Researcher: How does a nanobody grip a surface where a few nonpolar side chains lie among many acidic ones? That is the problem at this site on an archaeal lipoyl-binding domain-containing protein.

The target sequence is MQIEEFEFPEDRYYLKNHAWLKQSNDSIQVGITSLGESLSKGIVHIDLPDPGDVIEAGDILIAYETIKAVSQITLPFNSIVAEVNEILWETPNKINENSYETWIVSVKGEPSHYMKVDEACTYYKELIKKERNRYTQ

The starting nanobody is QVQLQESGGGLVQAGGSLRLSCAASGSILIFNVMGWYRQAPGKQRELVAVINKKKIVYADSVKGRFTISRDNAKNTVYLQMDSLRPEDTAVYYCNALYFDGGLEEYWGQGTQVTVSS

Modelled complex:
């Protein structure tokens, strides 16, 4: 599903913080949407958790830096870090190159408070609209 | 061959307490994460509590009533359940995670907890 130049694949779920969630066997892969990485203008550093970390809902799971800003991903549910994508310690810009193919962490948890693709597209279409109105004022 | 064995389940009146234990046998592994899950009839299995060396997390529904603890010397995890309610009725499963280049997950067979009103 697509809004403007930004694609939202139908095979996963979305959060309001530009994260996507994709079920993979017994774990949930977490990454950043193409819209989210486009707003980041190139990721130069990423703080990954460690496998076995226990993350309470709302606590920082992933922190990442661009040249101009620091951003973070939290999950609205409790999780245990299962795996981290270790290539991102050296080449975090792969997120910008292939955001939907570049998972960042995988977690064990019971997903809740997520959006399916239709709801996500509605939400992010309104967000893009608000950003354009800001720049025209 | 790792085996997790739960014990301490049973029938208890509302407001009562139970202490669950889960002992690991058949391996010298020290698990990175241990925890308790529960499944009521017709419902999905849900996390109750999980512990690693740094942190403990509880499901919101049990915070302040349940306490997870661990004895690494005995390779055992415990769940102290106080102020029990009928909605706590479920099969409680022990879970253990071991990380060695990848994730290995182990489950117990479960122990029934029934809370009568």
């Amino acid at each position: 599903m697509q809004i403007e130049e930004f694609e939202f694949p139908e095979d996963r779920y979305y959060l309001k913080n530009h994260a996507w969630l994709k079920q993979s066997n017994d774990s949930i892969q977490v990454g950043i949407t193409s819209l989210g990485e486009s707003l980041s203008k190139g990721i130069v550093h990423i703080d990954l958790p460690d496998p076995g970390d226990v993350i309470e809902a709302g606590d920082i799971l992933i922190a990442y830096e661009t040249i101009k800003a620091v951003s973070q991903i939290t999950l609205p549910f409790n999780s245990i870090v299962a795996e981290v994508n270790e290539i991102l310690w050296e080449t975090p810009n792969k997120i910008n190159e292939n955001s939907y193919e570049t998972w960042i962490v995988s977690v064990k948890g019971e997903p809740s408070h997520y959006m399916k693709v239709d709801e996500a597209c509605t939400y992010y279409k309104e967000l893009i609209k608000k950003e354009r109105n800001r720049y025209t004022q | 061959q790792v085996q997790l064995q739960e014990s301490g389940g049973g029938l208890v009146q509302a407001g009562g307490s139970l202490r669950l234990s889960c002992a690991a046998s058949g391996s010298i592994l020290i698990f990175n994460v241990m925890g308790w899950y529960r499944q009521a009839p017709g419902k999905q299995r849900e996390l109750v509590a999980v512990i690693n060396k740094k942190k403990i997390v509880y499901a919101d529904s049990v915070k302040g009533r349940f306490t997870i603890s661990r004895d690494n010397a005995k390779n055992t995890v415990y769940l102290q359940m106080d102020s029990l309610r009928p909605e706590d009725t479920a099969v409680y499963y022990c879970n253990a995670l071991y990380f060695d280049g990848g994730l290995e997950e182990y489950w117990g067979q479960g122990t029934q907890v029934t809370v009568s009103s």

Modeller: It has to cover the nonpolar patch while accommodating the charges around it. Every structure and binding effect here is computed, not measured. Numbering runs sequentially along each chain, with no antibody scheme.

Researcher: The first candidate changes L to D at position 97, in CDR3. The leucine rests against target I80 and K108.

Modeller: Predicted affinity decreases sharply, and no reliable pose emerges. Aspartate might seem a partner for the lysine, but it probably pays heavily to shed water beside an isoleucine. The starting design remains the current lead.

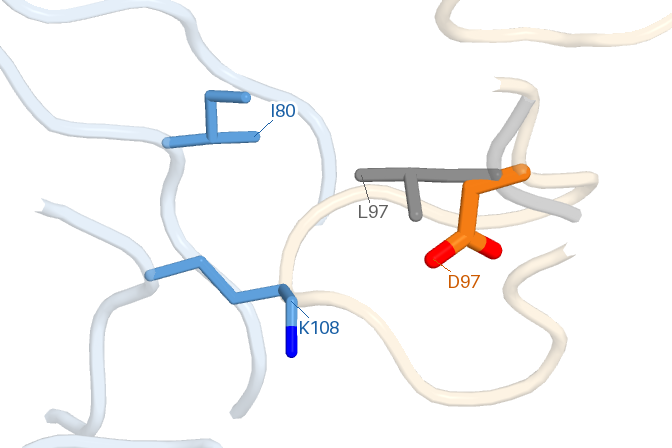
L to D at position 97 is overlaid on the earlier pose by target I80 and K108, with the old side chain gray, the new orange and the target blue. Each close-up shows one of several predicted models, with close polar atoms joined by dashes; a bond that most other predictions lack is treated as absent in the text.

Researcher: What about E to L at position 105? This CDR3 glutamate forms a salt bridge with target K108, but lies near the like charge of target D26.

Modeller: That is computed to be strongly unfavorable, with no dependable placement of the nanobody. The salt bridge seems to be worth more than relief from the repulsion, so glutamate stays.

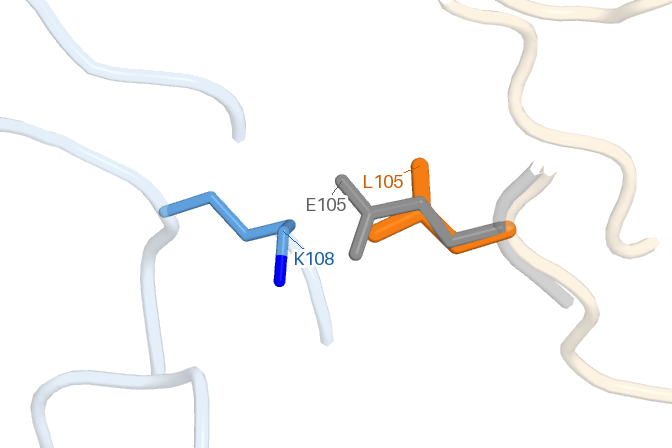
E to L at position 105 is overlaid on the earlier pose beside target K108.

Researcher: Take two CDR3 mutations together, G to R at position 101 and L to Y at position 103. The glycine has no stable contact, and the leucine grazes target A82 and K108.

Modeller: The pair comes out ahead in the prediction and becomes the current lead. Binder Y103 lies against target A82, E83 and K108, while binder R101 finds no lasting partner. The broad ring may cover more surface, and arginine may suit an acidic target from a distance, but their contributions cannot be separated.

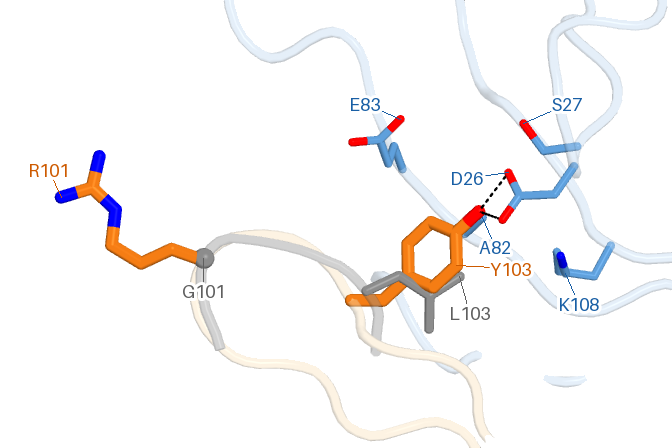
L to Y at position 103 and G to R at position 101 appear with target D26, S27, A82, E83 and K108.

Researcher: In CDR2, valine sits against target V54, E56 and N78. What does V to A at position 57 do?

Modeller: It is predicted to improve binding and is carried forward. Alanine only brushes those residues, and binder K63 loses its salt bridge to target E56. However, binder R45, L47 and K55 gain contact with target E110, N78 and E56, respectively. A smaller side chain may let the surrounding surface settle closer.

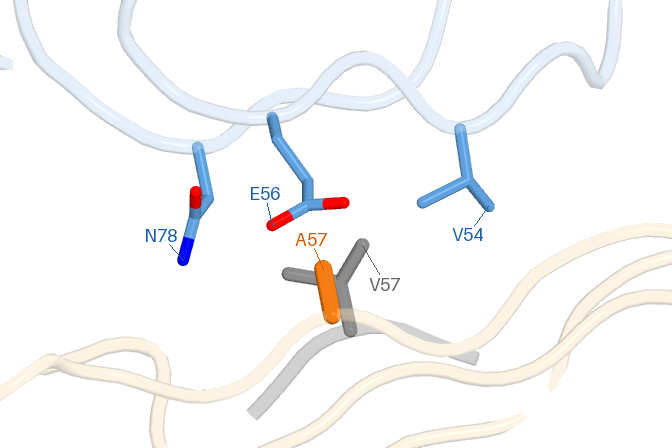
V to A at position 57 is shown with target V54, E56 and N78.

Researcher: And A to L at position 59, also in CDR2? The alanine only skims target N78.

Modeller: Predicted affinity increases, so leucine joins the current lead. It too only skims target N78, and the contacts do not explain the gain.

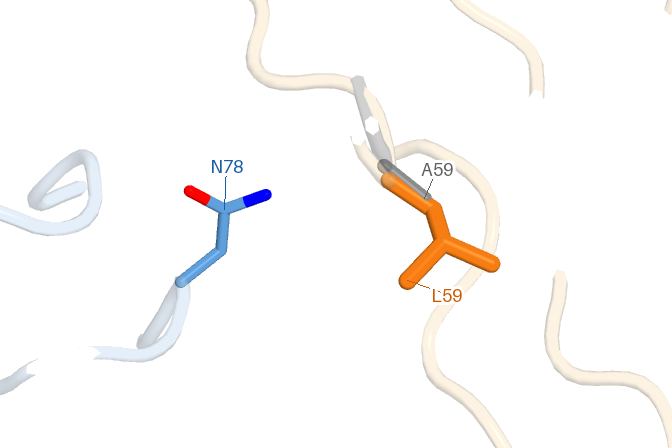
A to L at position 59 is shown near target N78.

Researcher: Consider Y to F at position 103, where the tyrosine lies against target A82, E83 and K108.

Modeller: The prediction is essentially unchanged, and the current lead keeps tyrosine. Phenylalanine meets the same residues, which suggests that the ring supplies the contact and the hydroxyl adds little.

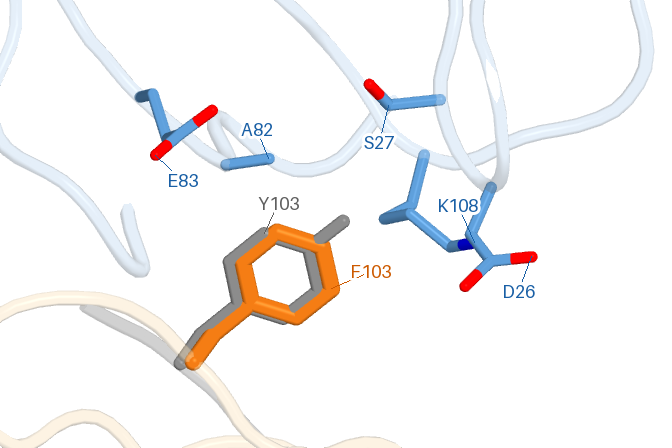
Y to F at position 103 appears with target D26, S27, A82, E83 and K108.

Researcher: Another candidate pairs F to S at position 99 with E to Q at position 105. The CDR3 phenylalanine covers target P51, G52 and A82, and the glutamate pairs with target K108 near D26.

Modeller: This is predicted to impair binding severely and is dropped. No trustworthy pose is found. Serine gives up a large nonpolar surface and glutamine gives up the charge, so either loss, or both, could be responsible.

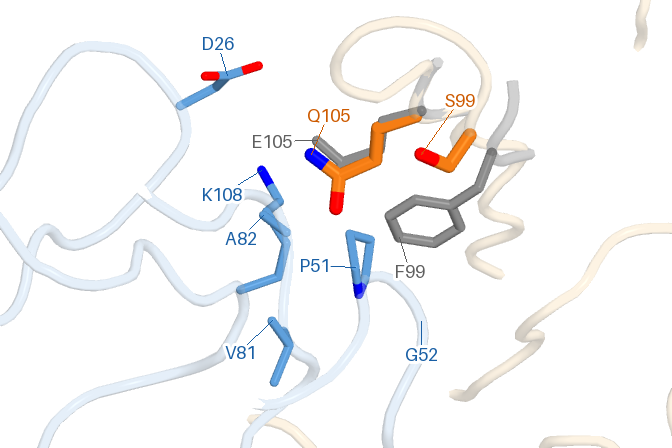
F to S at position 99 and E to Q at position 105 are overlaid on the earlier pose with target D26, P51, G52, V81, A82 and K108.

Researcher: What about F to D at position 99 alone, replacing that ring over target P51, G52 and A82?

Modeller: It comes out far behind in the prediction, with the binding geometry unresolved, so phenylalanine stays. Proline, glycine and alanine offer a surface that a flat ring can cover, and probably little to compensate a carboxylate for lost water.

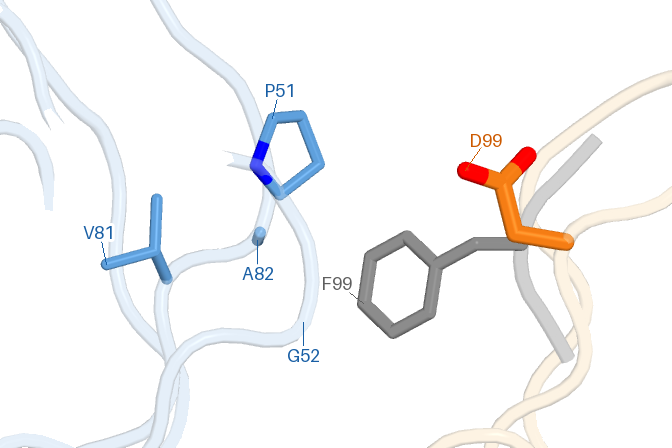
F to D at position 99 is overlaid on the earlier pose with target P51, G52, V81 and A82.

Researcher: Suppose Y to H at position 58 accompanies L to D at position 97. The CDR2 tyrosine makes a backbone hydrogen bond to target N78, and the leucine now touches only target I80.

Modeller: Predicted affinity decreases greatly, no convincing complex forms, and neither mutation is kept. The aspartate was already damaging alone and could account for this, so we learn little about histidine.

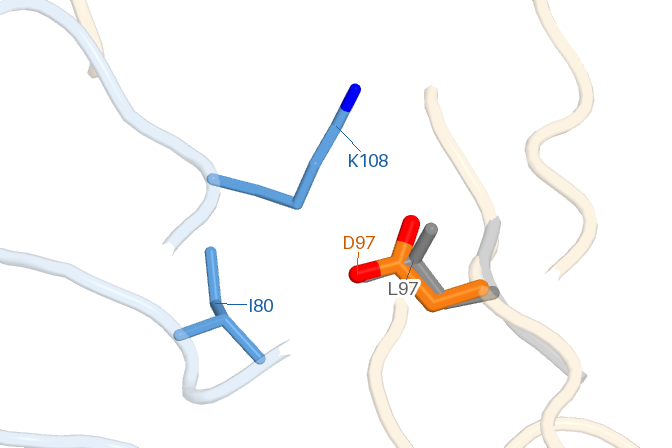
L to D at position 97 is overlaid on the earlier pose beside target I80 and K108.

Researcher: How does Y to V at position 58 fare, given that backbone bond to target N78?

Modeller: It is computed to be about neutral, and tyrosine is retained. Valine preserves the bond, and binder K63 regains its salt bridge with target E56. A bond made by the main chain plausibly tolerates quite different side chains.

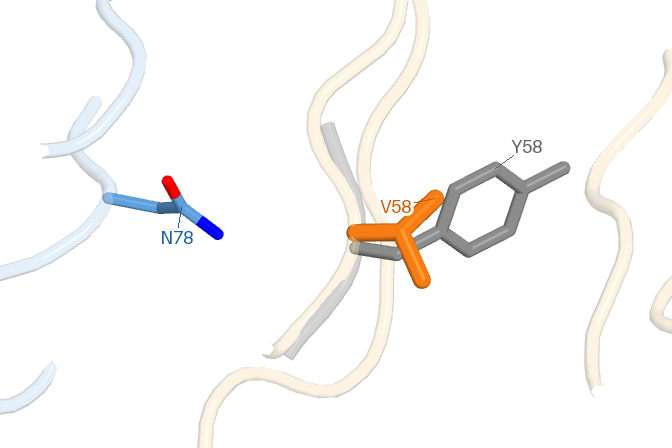
Y to V at position 58 is shown with target N78.

Researcher: Now combine A to I at position 57 with Y to L at position 103. In the current lead, the alanine rests on target N78 and the tyrosine on target A82, E83 and K108.

Modeller: Together they are predicted to diminish binding greatly and are set aside. Isoleucine reaches target V54, E56 and N78, while leucine keeps only target K108. Binder K55 loses its packing and salt bridge with target E56, which pairs with binder K63 instead. Crowding in CDR2 and thinner coverage by CDR3 may both contribute.

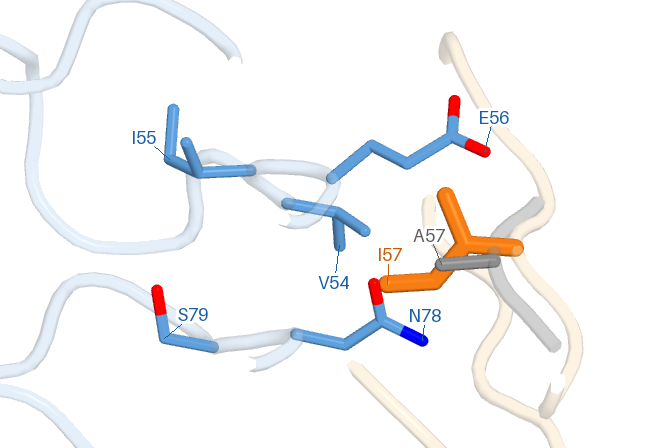
A to I at position 57 appears with target V54, I55, E56, N78 and S79.

Researcher: The binder's N52, in CDR2, hydrogen bonds to the backbone of the target's G52 and touches its V54. What follows from N to I at position 52?

Modeller: The mutation is computed to be highly unfavorable and leaves the pose uncertain, so asparagine remains. Isoleucine is similar in size but cannot make that hydrogen bond, which may strand a target backbone group without a partner.

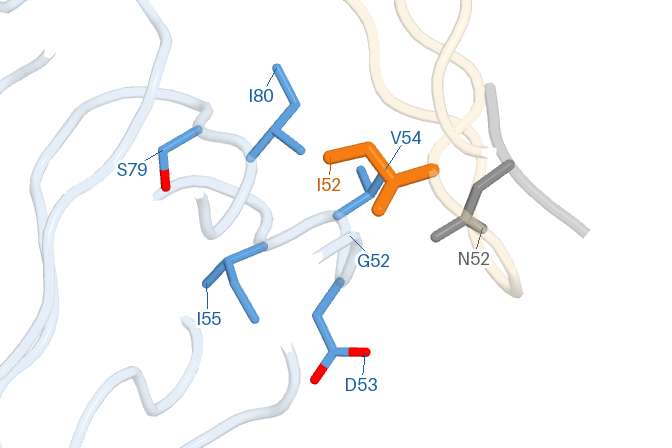
N to I at position 52 is overlaid on the earlier pose with target G52, D53, V54, I55, S79 and I80.

Researcher: Take K to F at position 55 with L to Y at position 97. The CDR2 lysine lies along target V54 and E56 and forms salt bridges with E56 and D59. The leucine contacts target I80.

Modeller: This candidate falls far behind in the prediction, lacks a credible pose and is discarded. Phenylalanine cannot pair with the acids, and tyrosine may be too bulky beside target I80, but neither effect is isolated.

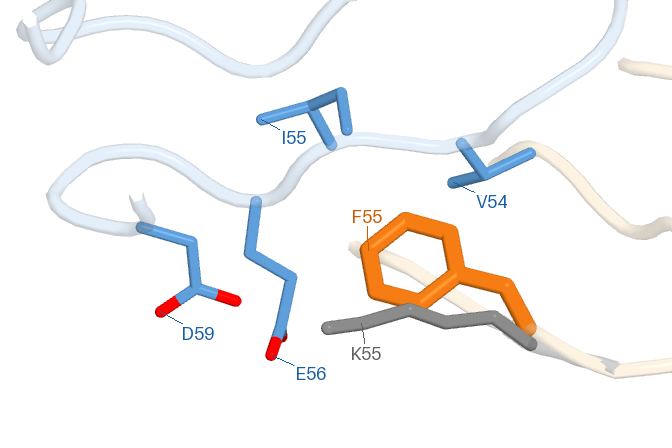
K to F at position 55 is overlaid on the earlier pose with target V54, I55, E56 and D59.

Researcher: What about A to P at position 57, where alanine sits against target N78?

Modeller: Proline is predicted to impair binding substantially, so alanine stays. It touches target V54, E56 and N78, but binder K55 again loses its packing and salt bridge with target E56. Like valine and isoleucine, proline may hold its neighbors away, and it could also constrain the backbone. Touching more residues need not mean fitting better.

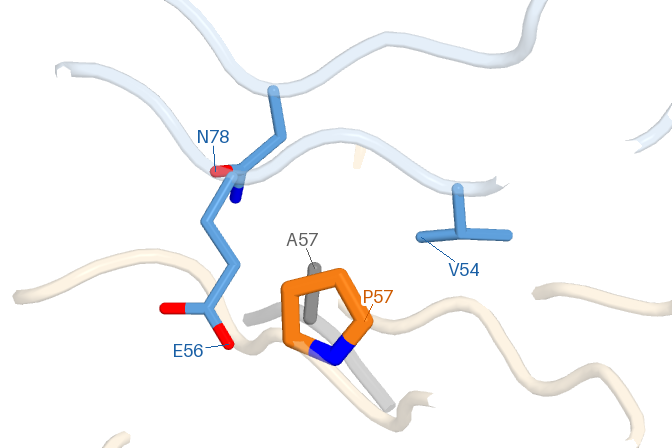
A to P at position 57 is shown with target V54, E56 and N78.

Researcher: And E to D at position 105, shortening the acid that pairs with target K108 near D26?

Modeller: Predicted affinity hardly moves, and the current lead stands. Aspartate keeps both the salt bridge and the nearby repulsion, so charge seems to matter more than length. Binder L97 gains contact with target K108, while binder K55 loses its salt bridge to target E56. That loss alone therefore probably does not explain the proline result.

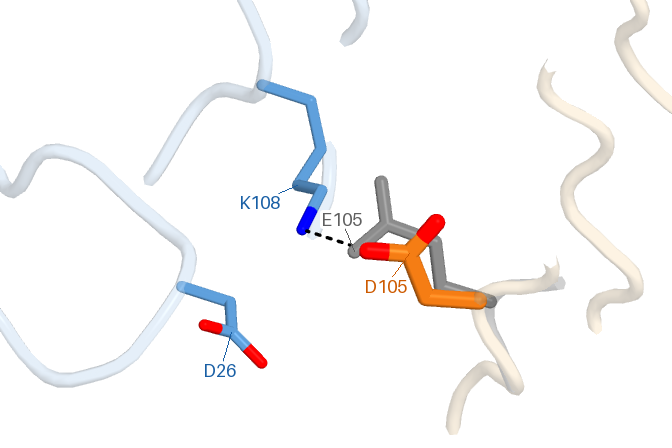
E to D at position 105 appears with target D26 and K108.

Researcher: Consider N to Y at position 52 with A to R at position 57. The asparagine bonds to the target's G52 backbone and touches its V54, and the alanine meets its N78.

Modeller: The combination is computed to be very unfavorable, gives no reliable arrangement and is not adopted. Arginine might seem suited to target E56, but both replacements add bulk where space appears limited, and the asparagine's amide is gone. The blame cannot be assigned to either alone.

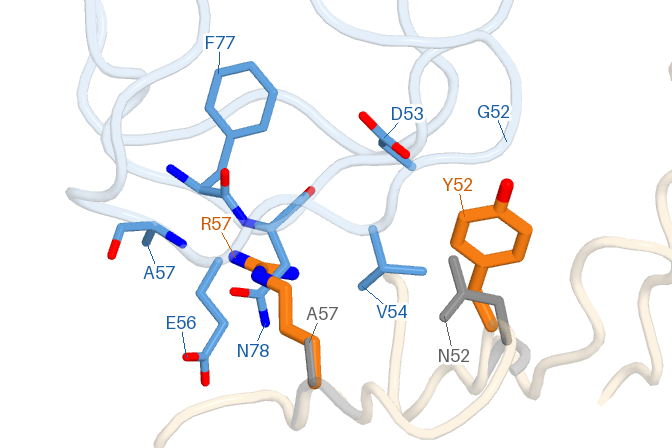
N to Y at position 52 and A to R at position 57 are overlaid on the earlier pose with target G52, D53, V54, E56, A57, F77 and N78.

Researcher: Which design is best overall?

Modeller: The current lead, with V to A at position 57, A to L at position 59, G to R at position 101 and L to Y at position 103. It comes out far ahead of the start in the prediction, with a confidently modelled interface.

Its sequence is QVQLQESGGGLVQAGGSLRLSCAASGSILIFNVMGWYRQAPGKQRELVAVINKKKIAYLDSVKGRFTISRDNAKNTVYLQMDSLRPEDTAVYYCNALYFDRGYEEYWGQGTQVTVSS

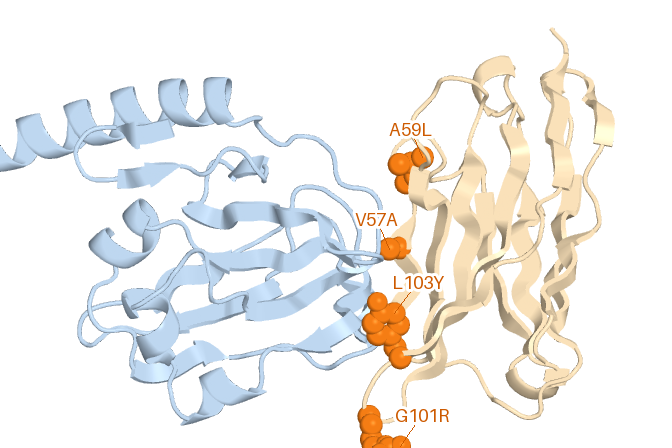
The final complex shows the target in pale blue, the binder in pale orange and the side chains that differ from the start as orange spheres.

Researcher: What does this target want from a binder?

Modeller: The predictions favor a nonpolar center, with binder L97 on target I80 and the ring of binder F99 over target P51, G52 and A82. Binder V33 and V50 also cover target I80, though neither is varied. Around that center, they favor asparagine at binder position 52 for the target backbone and an acid at 105 for target K108. Binder K55 pairs with target E56 and D59, though its value is not isolated.

Small alanine is preferred at binder position 57, and leucine at 59 helps for unclear reasons. Either tyrosine or phenylalanine serves at 103, in designs that also carry arginine at 101, while position 58 accepts tyrosine or valine for its backbone bond. The predictions argue against acids at 97 or 99, bulk or proline at 57, and trading the polar groups at 52 or 105 for nonpolar ones.